# Designing an antibody Fv against a TcmI family polyketide cyclase

The target is a TcmI family type II polyketide cyclase from an unclassified Streptomyces. The site is a mostly helical surface rich in charged side chains.

Target sequence: MQYTLIVARMDPQDTDRVADIWAESDATDLPHLVGVQHRRLFQYQGLYFQLIGSEERIGDRIEEVRGHELFQDVNEKLKPHIGAYDPQTWHSPADAMAKEFYSWNA

Starting Fv: VH: EVKLQESGAELVKPGASVKLSCKASGYFKTFRAMDWVKQRPGQGLEWIGNISTEDGETNYNEKFKNKATLTVDTSSSTAYMQLSSLTSDDSAVYYCARDIGSNSSSSYTFLLFWGQGTSVTVSS VL: DIVMTQSQKFMSTSVGDRVSITCKASQNIDDDLSWYQQKPGKSPKPLIYWGDTRATGVPDRFTGSRSGTDFTLTISNVQSEDLADYFCEQPDGNSLTFGAGTKLELK

Predicted structure:
Amino acid sequence: MQYTLIVARMDPQDTDRVADIWAESDATDLPHLVGVQHRRLFQYQGLYFQLIGSEERIGDRIEEVRGHELFQDVNEKLKPHIGAYDPQTWHSPADAMAKEFYSWNA
Amino acid sequence: EVKLQESGAELVKPGASVKLSCKASGYFKTFRAMDWVKQRPGQGLEWIGNISTEDGETNYNEKFKNKATLTVDTSSSTAYMQLSSLTSDDSAVYYCARDIGSNSSSSYTFLLFWGQGTSVTVSS
Amino acid sequence: DIVMTQSQKFMSTSVGDRVSITCKASQNIDDDLSWYQQKPGKSPKPLIYWGDTRATGVPDRFTGSRSGTDFTLTISNVQSEDLADYFCEQPDGNSLTFGAGTKLELK
Repeated sequence: MQYTLIVARMDPQDTDRVADIWAESDATDLPHLVGVQHRRLFQYQGLYFQLIGSEERIGDRIEEVRGHELFQDVNEKLKPHIGAYDPQTWHSPADAMAKEFYSWNA
Repeated sequence: EVKLQESGAELVKPGASVKLSCKASGYFKTFRAMDWVKQRPGQGLEWIGNISTEDGETNYNEKFKNKATLTVDTSSSTAYMQLSSLTSDDSAVYYCARDIGSNSSSSYTFLLFWGQGTSVTVSS
Repeated sequence: DIVMTQSQKFMSTSVGDRVSITCKASQNIDDDLSWYQQKPGKSPKPLIYWGDTRATGVPDRFTGSRSGTDFTLTISNVQSEDLADYFCEQPDGNSLTFGAGTKLELK
């Protein structure tokens, strides 16, 4: 299982709305196209965290689906609610991905 | 992909009970609740209640709390609604619908997937 | 309970027209309102949630908007397949309520 953590900003009042947008998207074929098996969303003081579990690294898969209508649909719906952590340094989705520096499994 | 398959039409006598089923295919654990909705011929929609698919907790419309009993079997991905003490007013199409809100709030916000409906006819 | 009022039971239109269907909430519900389409003999189909967010696959000609407790579903460039019943819904945490519906018909 590979994990990807996306870090962004959101209005804390939008948690229900963002959850519904992702729940709708996860009911489509999009998770299969990207290879997503787990999605967890966290909000802490205006910070948005998305933890993605997948069998393979999703970075290359995301580049393959960037033009797909389902990927564009969910991102357009999220756009009013989720913003880059630092808009001045953000250039691509990879800039929102946290660097993993430790792991442990039981 | 999520699909909801409801049980077949029921013809029942007044005073009897009926148990309707709604089987979900796909990610059953990806939704918080299953909702049930009544529609009489040519009329609008009435919300009956919902049941949490994780812990079995129920919420009922006050109008239906003594009419309907909601249960769920997570091992078969099937939700059930039992209607008791049937009268002609219970003749309707009954839909199951998936509530997919999955945040930590108690909001039950959007019925994304609907079953095909089960017709219940109560007649002598 | 929160009452959802759709004051027009019937609305007549022609293909190509722009039509607006309204729904009024009896109290503030913020943006938390959904719209559904239902054709005879079919299940309701989701169109809009959170007041203005289109469900996946719903054409751009369907738009939702809000002014206070007044909500509007607008259908631009009406197509023959858009002739249906339209219901609003609010999902209060203790009870869901539906509007009575508005039937969109051809002139």

All structures and binding changes here come from a computer model that evaluates predicted interfaces, not from measurement. Numbering is sequential along each chain. Binder residues carry VH or VL, and residues without that prefix are the target's.

At the start, VH Ile100, VH Leu112, VL Tyr49 and VL Thr56 surround target Glu24, while VH Phe113 rests on Ala27. VL Asp31 and VL Trp50 meet Arg17, and CDR-L2 also reaches Asp73 and Lys77.

1. Predicted affinity for VH Asn103Ser with VH Thr109Ser: no appreciable departure from the running best. In CDR-H3, VH 103 has no lasting contact before or after, and removing the methyl group at VH 109 costs only a glancing touch on Asp20. VH Tyr27 gains a hydrogen bond to target His32 without evident benefit. The starting design stays.

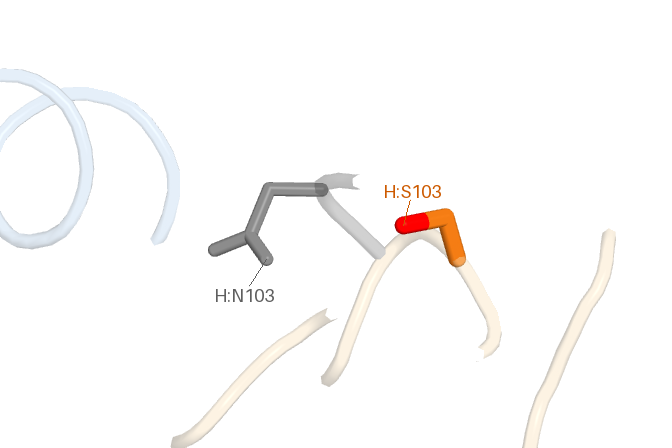
VH Asn103Ser, with the old binder laid onto the new pose, shows the old side chain in gray and the new in orange; target residues, blue in close-ups, are too distant to appear. The close-ups each come from a single predicted structure, whose polar contacts are dashed; the description keeps to bonds found in a majority of the models.

2. With VH Asn103Thr and VL Arg54Tyr, predicted binding weakens sharply. VH Asn103 has no stable contact to lose, and VL Arg54 in CDR-L2 makes a backbone hydrogen bond with Lys77. The candidate cannot be placed reliably on the target, so contacts cannot explain the loss. Neither substitution is kept.

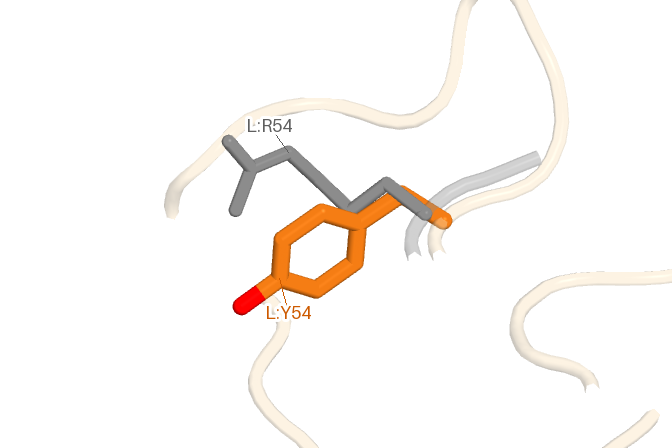
VL Arg54Tyr, with no target residue near enough to draw.

3. Carrying VH Leu112Tyr and VL Ala55Tyr, the binder forms a modelled interaction weaker than that of the running best. The CDR-H3 tyrosine keeps leucine's packing on Glu24 and extends to Ala27. In CDR-L2, an alanine that only grazes Glu24 and Lys77 becomes a ring pressed against Glu24. Two new rings may crowd this glutamate, and the pair is dropped.

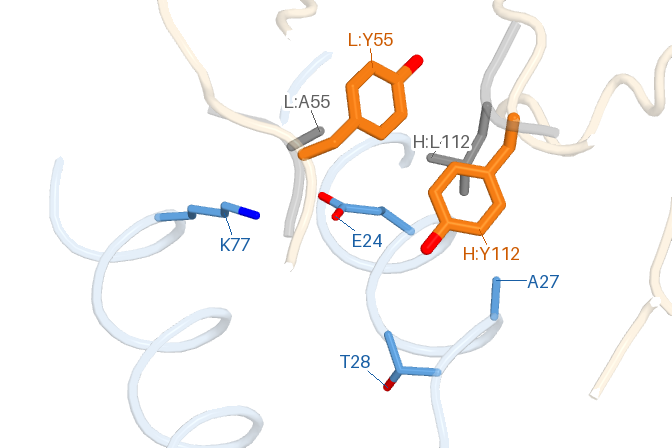
VH Leu112Tyr and VL Ala55Tyr with target Glu24, Ala27, Thr28 and Lys77.

4. The candidate with VH Ser105Phe, VL Asp31Arg and VL Thr53Trp has a computed affinity far below that of the running best. Beforehand, VH Ser105 has no regular partner, VL Asp31 forms a salt bridge with Arg17, and VL Thr53 lies against Lys77. Placing arginine opposite Arg17 could cause repulsion, but no dependable pose emerges to check this. The starting design remains.

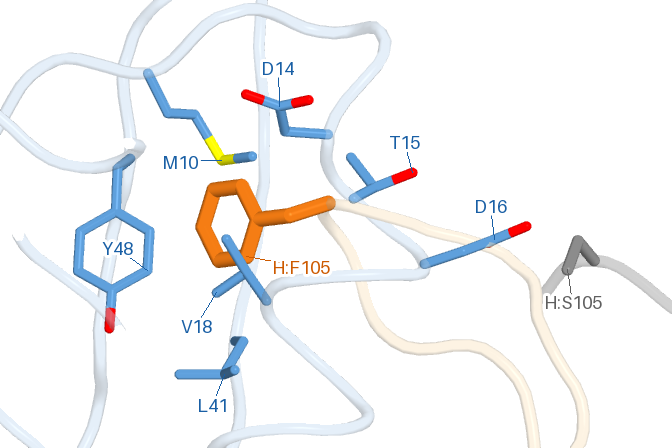
VH Ser105Phe, laid onto the earlier design's pose, with target residues including Asp14, Thr15, Asp16 and Val18.

5. Benchmarked against the running best, the candidate with VH Phe28Tyr, VH Thr30Asn and VH Leu112Tyr ranks higher for predicted binding. Neither CDR-H1 position holds the target before or after. VH Tyr112 retains leucine's packing on Glu24 and adds a hydrogen bond, and VL Thr56 now packs there too. A hydroxyl suits a carboxylate, making this tyrosine the likeliest contributor, though it is not tested alone. All three substitutions carry forward.

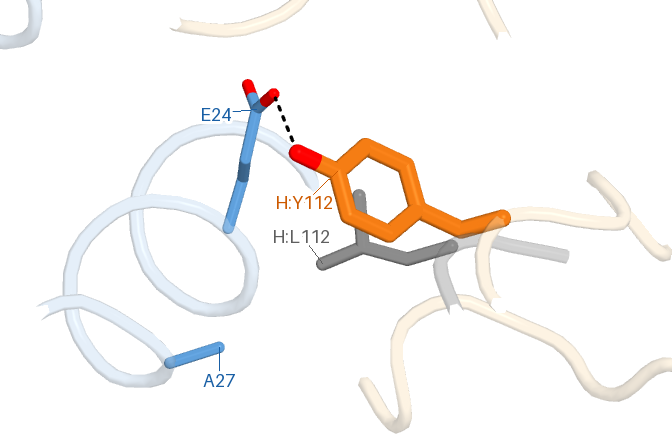
VH Leu112Tyr with target Glu24 and Ala27.

6. There is reason to expect that VH Ser106Gly, VL Asp52Asn and VL Thr56Asn make binding much weaker. VH 106 loses only a faint touch on Asp16, but neutralizing VL Asp52 removes a salt bridge to Arg17. VL Asn56 keeps the backbone bond and packing with Glu24 and the bond to Lys77, yet loses threonine's other bond to Glu24 and its hold on Asp73. Either CDR-L2 loss could matter, and the set is discarded.

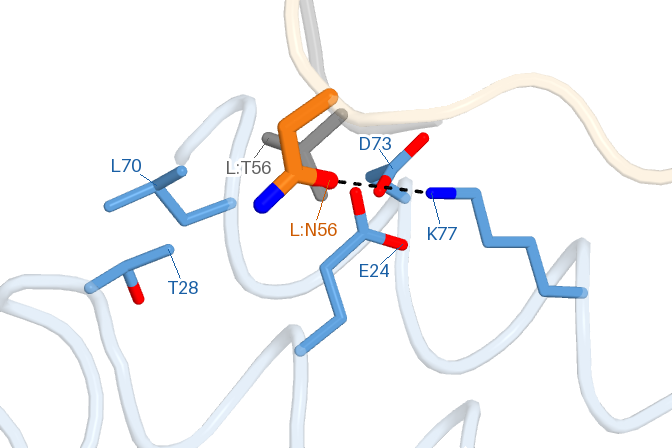
VL Thr56Asn with target Glu24, Thr28, Leu70, Asp73 and Lys77.

7. Predicted affinity for VH Tyr27Gly, VH Tyr112His and VL Tyr49Ser: a steep decline from the running best. VH 27 gives up a marginal contact with Asp26, and VH His112 still packs and hydrogen-bonds with Glu24. The framework residue VL Tyr49 covers Asp20, Ile21 and Glu24 and bonds to the last, whereas serine holds none of them, probably the main cost. VH Ile100 also leaves Asp20, and VL Thr56 loses its bond to Asp73. Nothing is kept.

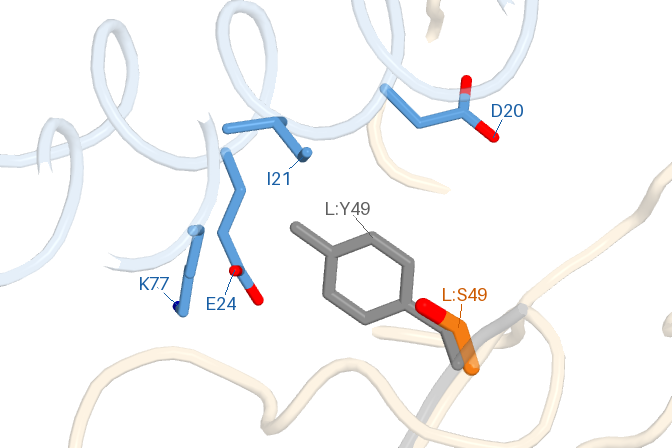
VL Tyr49Ser with target Asp20, Ile21, Glu24 and Lys77.

8. With VH Asp99Ser and VH Ile100Leu, modelled binding improves. In CDR-H3, VH 99 makes no lasting contact in either form, and leucine lies on Asp20, Ala23 and Glu24 just as isoleucine does. The contacts therefore leave the gain unexplained. Leucine's branching may fit better, or shedding a negative charge may help against an acidic site. Both substitutions join the running best.

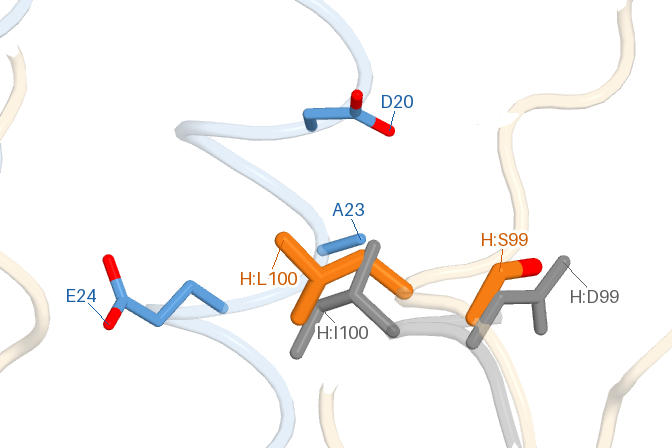
VH Ile100Leu and VH Asp99Ser with target Asp20, Ala23 and Glu24.

9. Carrying VH Thr109Pro and VH Tyr112Lys, the binder is predicted to interact far more weakly than the running best. Lysine still lies against Glu24 and exchanges tyrosine's hydrogen bond for a salt bridge. Proline newly brushes Asp20, while VH Leu100 loses its packing there. The charge pair may not repay the loss of the ring, or proline may distort CDR-H3. Both are dropped.

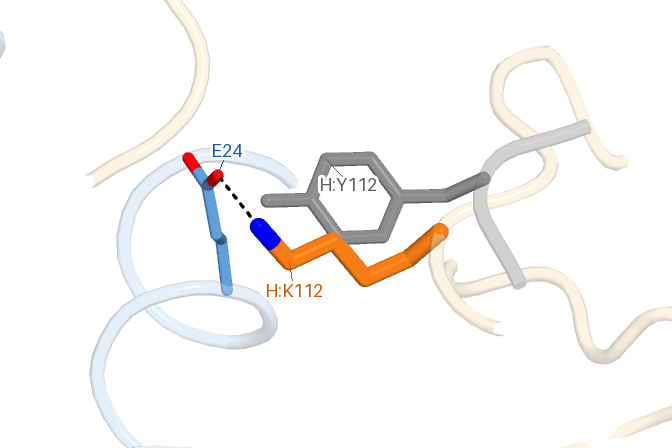
VH Tyr112Lys with target Glu24.

10. The candidate with VH Ser104Lys and VH Tyr112Arg appears, by computation, to have much lower affinity than the running best. VH 104 stays unengaged. Arginine, like lysine, packs on Glu24 and forms a salt bridge with it. VH Leu100 again leaves Asp20, although VH Tyr108 gains packing on Asp16. The repetition suggests that a long, flexible cation fits VH 112 less well than tyrosine, which stays.

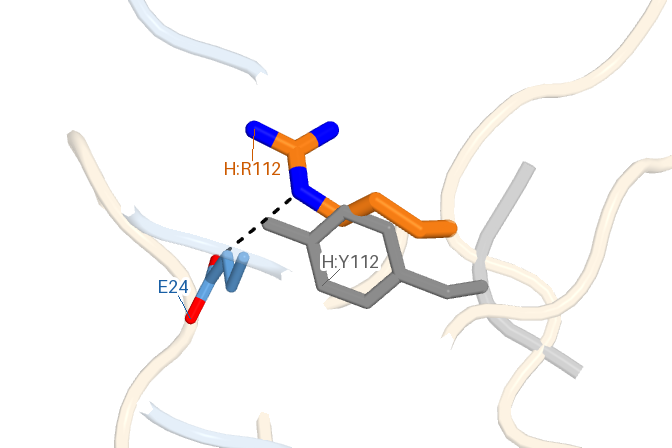
VH Tyr112Arg with target Glu24.

11. Against the running best, the candidate with VH Leu100Phe and VH Phe113Arg ranks far lower for predicted binding. Arginine keeps the contact with Ala27, but phenylalanine merely skims Ala23 where leucine spans Asp20, Ala23 and Glu24. Glu24 also loses its bond from VH Tyr112 and packing from VL Thr56. The VH amino terminus picks up Ala27, Thr28 and Asp29, suggesting a shifted pose. The pair is set aside.

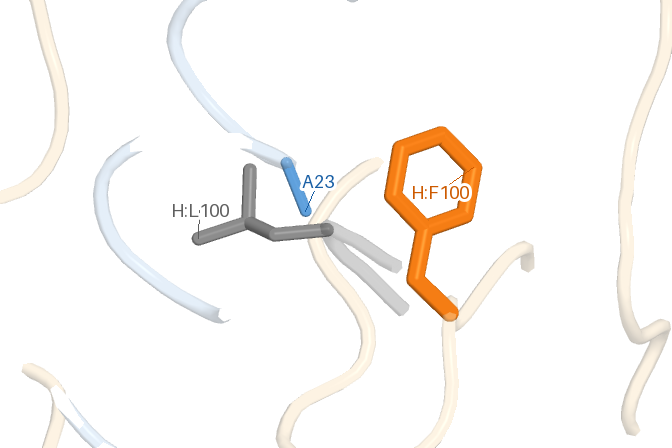
VH Leu100Phe with target Ala23, the old binder laid onto the new pose.

12. VH Leu100Pro with VL Tyr49Phe is expected to make binding much weaker. Proline touches the same residues as leucine, though it may constrain the loop. VL Phe49 stays against Glu24 but has no hydroxyl to bond with it, a plausible cost, and it leaves Asp20. VL Trp50 trades its Asp16 packing and Asp20 bond for packing on Ile21, and VL Asp32 gains a salt bridge to Arg17. The running best is unchanged.

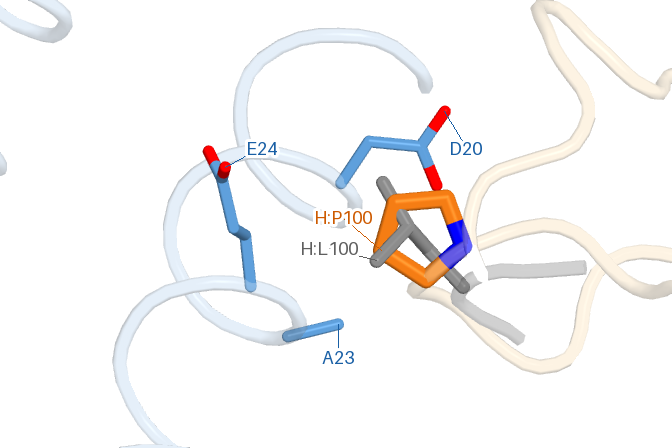
VH Leu100Pro with target Asp20, Ala23 and Glu24.

13. Predicted affinity for VH Ser102Thr with VH Thr109Leu: a decline from the running best. Threonine loses serine's packing on Ala19, VH 109 has no settled contact either way, and VH Tyr108 gains packing on Asp16. These small CDR-H3 exchanges do not clearly explain the result. Neither substitution is retained.

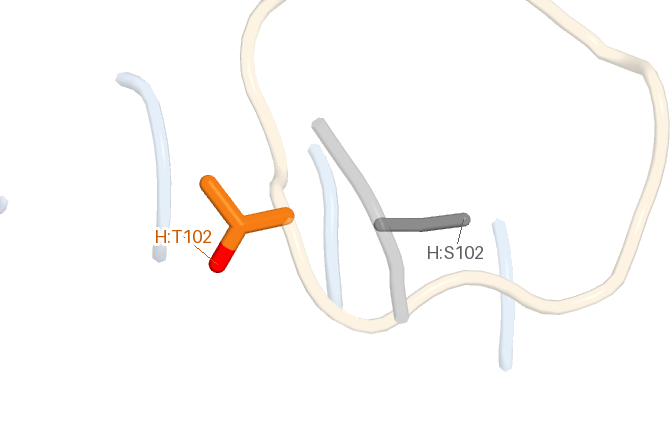
VH Ser102Thr, the old binder laid onto the new pose, with no target residue near enough to draw.

14. With VH Tyr28Phe and VL Ala55Ile, computed binding weakens greatly. VH 28 remains out of steady contact. Isoleucine presses on Glu24, which alanine hardly reaches, and Glu24 loses its bond from VH Tyr112 and packing from VL Thr56. VH Tyr112 now meets Ala27, and VH Leu100 leaves Asp20. As in candidate 3, bulk at VL 55 seems to crowd the site. The pair is dropped.

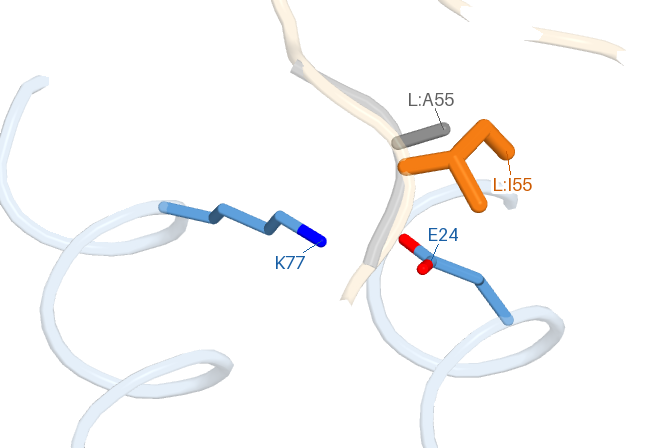
VL Ala55Ile with target Glu24 and Lys77.

15. Carrying VH Ser102Pro and VH Phe110Met, the binder forms a predicted interaction stronger than that of the running best. Neither new residue holds the target, so serine's packing on Ala19 and phenylalanine's light touch on Asp20 disappear, as does VL Tyr49's packing on Asp20. VL Asp32 gains a salt bridge to Arg17, and VL Trp50 exchanges its Asp16 packing and Asp20 bond for Ile21. Candidate 12 shares these VL shifts, so they cannot alone explain the gain; a more favorable CDR-H3 shape might. Both substitutions carry forward.

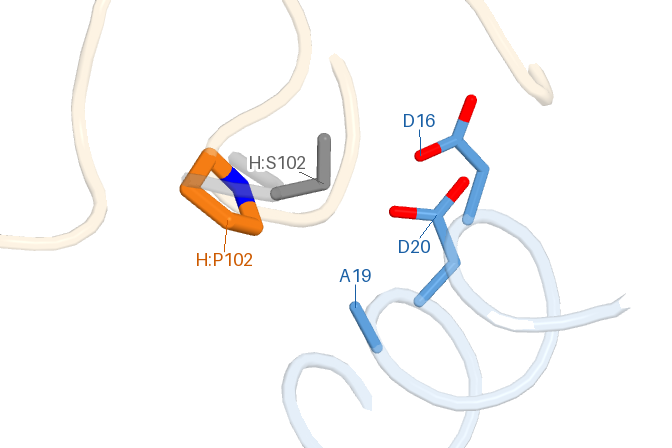
VH Ser102Pro with target Asp16, Ala19 and Asp20.

16. The candidate with VL Asp31Ser, VL Tyr49Phe and VL Thr56Val has a far lower modelled affinity than the running best. Arg17 loses its salt bridges to VL Asp31 and VL Asp32, and phenylalanine cannot hydrogen-bond to Glu24. Valine keeps the backbone bond and packs on Glu24 and Thr28, but lacks threonine's hydroxyl bonds to Glu24, Asp73 and Lys77. New Asp20 contacts from VH Thr109 and VL Trp50 apparently cannot offset these polar losses. The set is discarded.

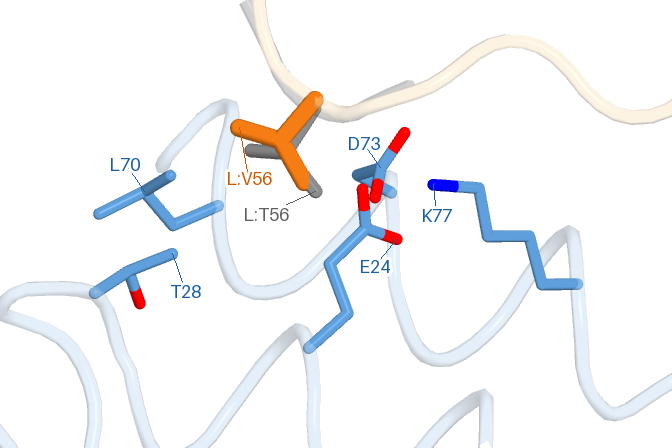
VL Thr56Val with target Glu24, Thr28, Leu70, Asp73 and Lys77.

17. Compared with the running best, the candidate with VH Leu100Phe, VL Asp31Glu and VL Tyr49Phe ranks much lower for predicted binding. This time VH Phe100 keeps leucine's Asp20 and Glu24 contacts and adds Ala23. VL Glu31 preserves the charge yet scarcely meets Arg17, and the VL Asp32 salt bridge also goes. VL Phe49 again lacks the Glu24 hydrogen bond. The polar losses seem the likelier cause, and nothing is kept.

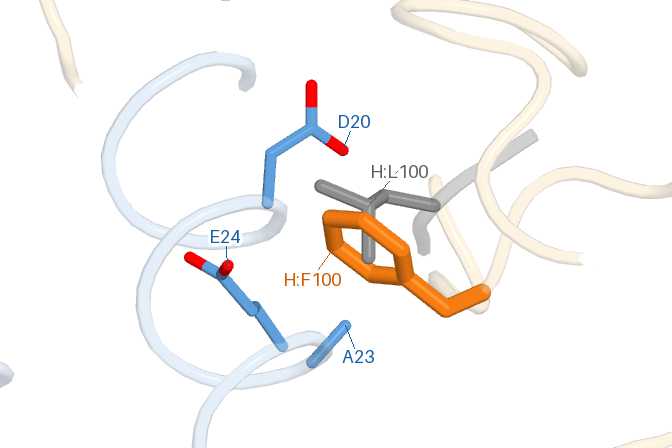
VH Leu100Phe with target Asp20, Ala23 and Glu24.

18. There is reason to expect that VH Asn103Ser, VH Tyr112Leu and VL Asp32His make binding weaker. VH 103 loses a slight touch on Asp16. Leucine packs on Glu24 without bonding to it, and histidine gives up the CDR-L1 aspartate's salt bridge to Arg17. Packing shifts elsewhere, with gains for VH Pro102 and VL Tyr49 and losses for VL Trp50 and VL Thr56. The missing polar bonds probably matter most, and the running best stands.

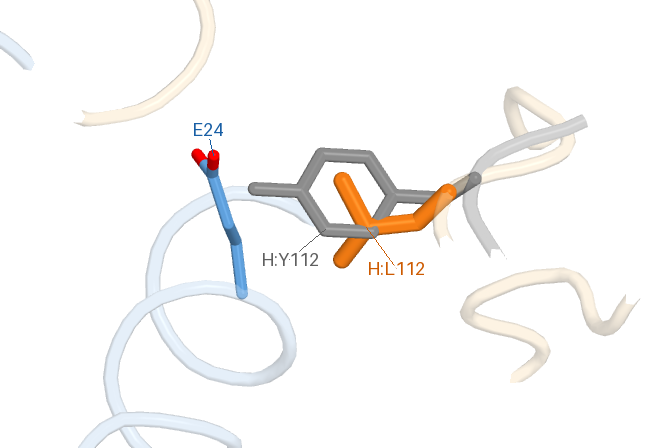
VH Tyr112Leu with target Glu24.

The best design overall is candidate 15, predicted to bind far better than the start. Its VL is unchanged, and it carries VH Phe28Tyr, VH Thr30Asn, VH Asp99Ser, VH Ile100Leu, VH Ser102Pro, VH Phe110Met and VH Leu112Tyr. Its interface is modelled with confidence and also shows a hydrogen bond from VH Thr109 to Asp20.

Final Fv: VH: EVKLQESGAELVKPGASVKLSCKASGYYKNFRAMDWVKQRPGQGLEWIGNISTEDGETNYNEKFKNKATLTVDTSSSTAYMQLSSLTSDDSAVYYCARSLGPNSSSSYTMLYFWGQGTSVTVSS VL: DIVMTQSQKFMSTSVGDRVSITCKASQNIDDDLSWYQQKPGKSPKPLIYWGDTRATGVPDRFTGSRSGTDFTLTISNVQSEDLADYFCEQPDGNSLTFGAGTKLELK

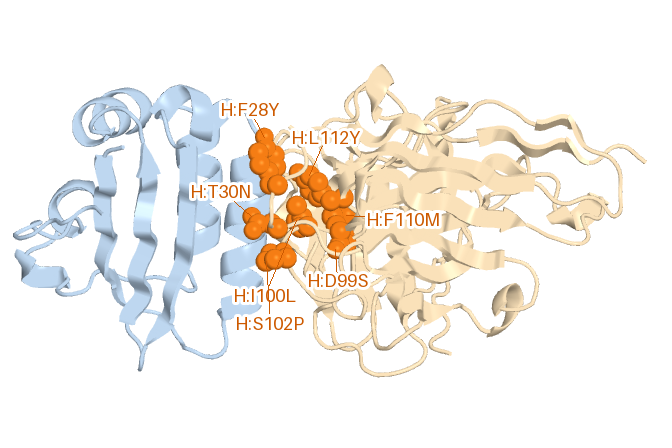
The whole final complex, with the target pale blue, the binder pale orange and side chains that differ from the start as orange spheres.

Because every candidate combines substitutions, the preferences of single positions are inferences. The predictions favor surrounding target Glu24 with neutral, hydroxyl-bearing side chains: tyrosine at VH 112 and VL 49, and threonine at VL 56, which also bonds to Asp73 and Lys77. They favor leucine at VH 100 against Asp20 and Glu24, and aspartates at VL 31, VL 32 and perhaps VL 52 near Arg17. VL Trp50 over Arg17, Asp20 and Ile21 and VH Phe113 on Ala27 supply aromatic packing, while VL Thr53 and VL Arg54 hold Lys77.

The predictions disfavor removing those hydroxyls, replacing the aspartates, enlarging VL Ala55, or putting phenylalanine or proline at VH 100. They also disfavor lysine or arginine at VH 112, even though each forms a salt bridge with Glu24.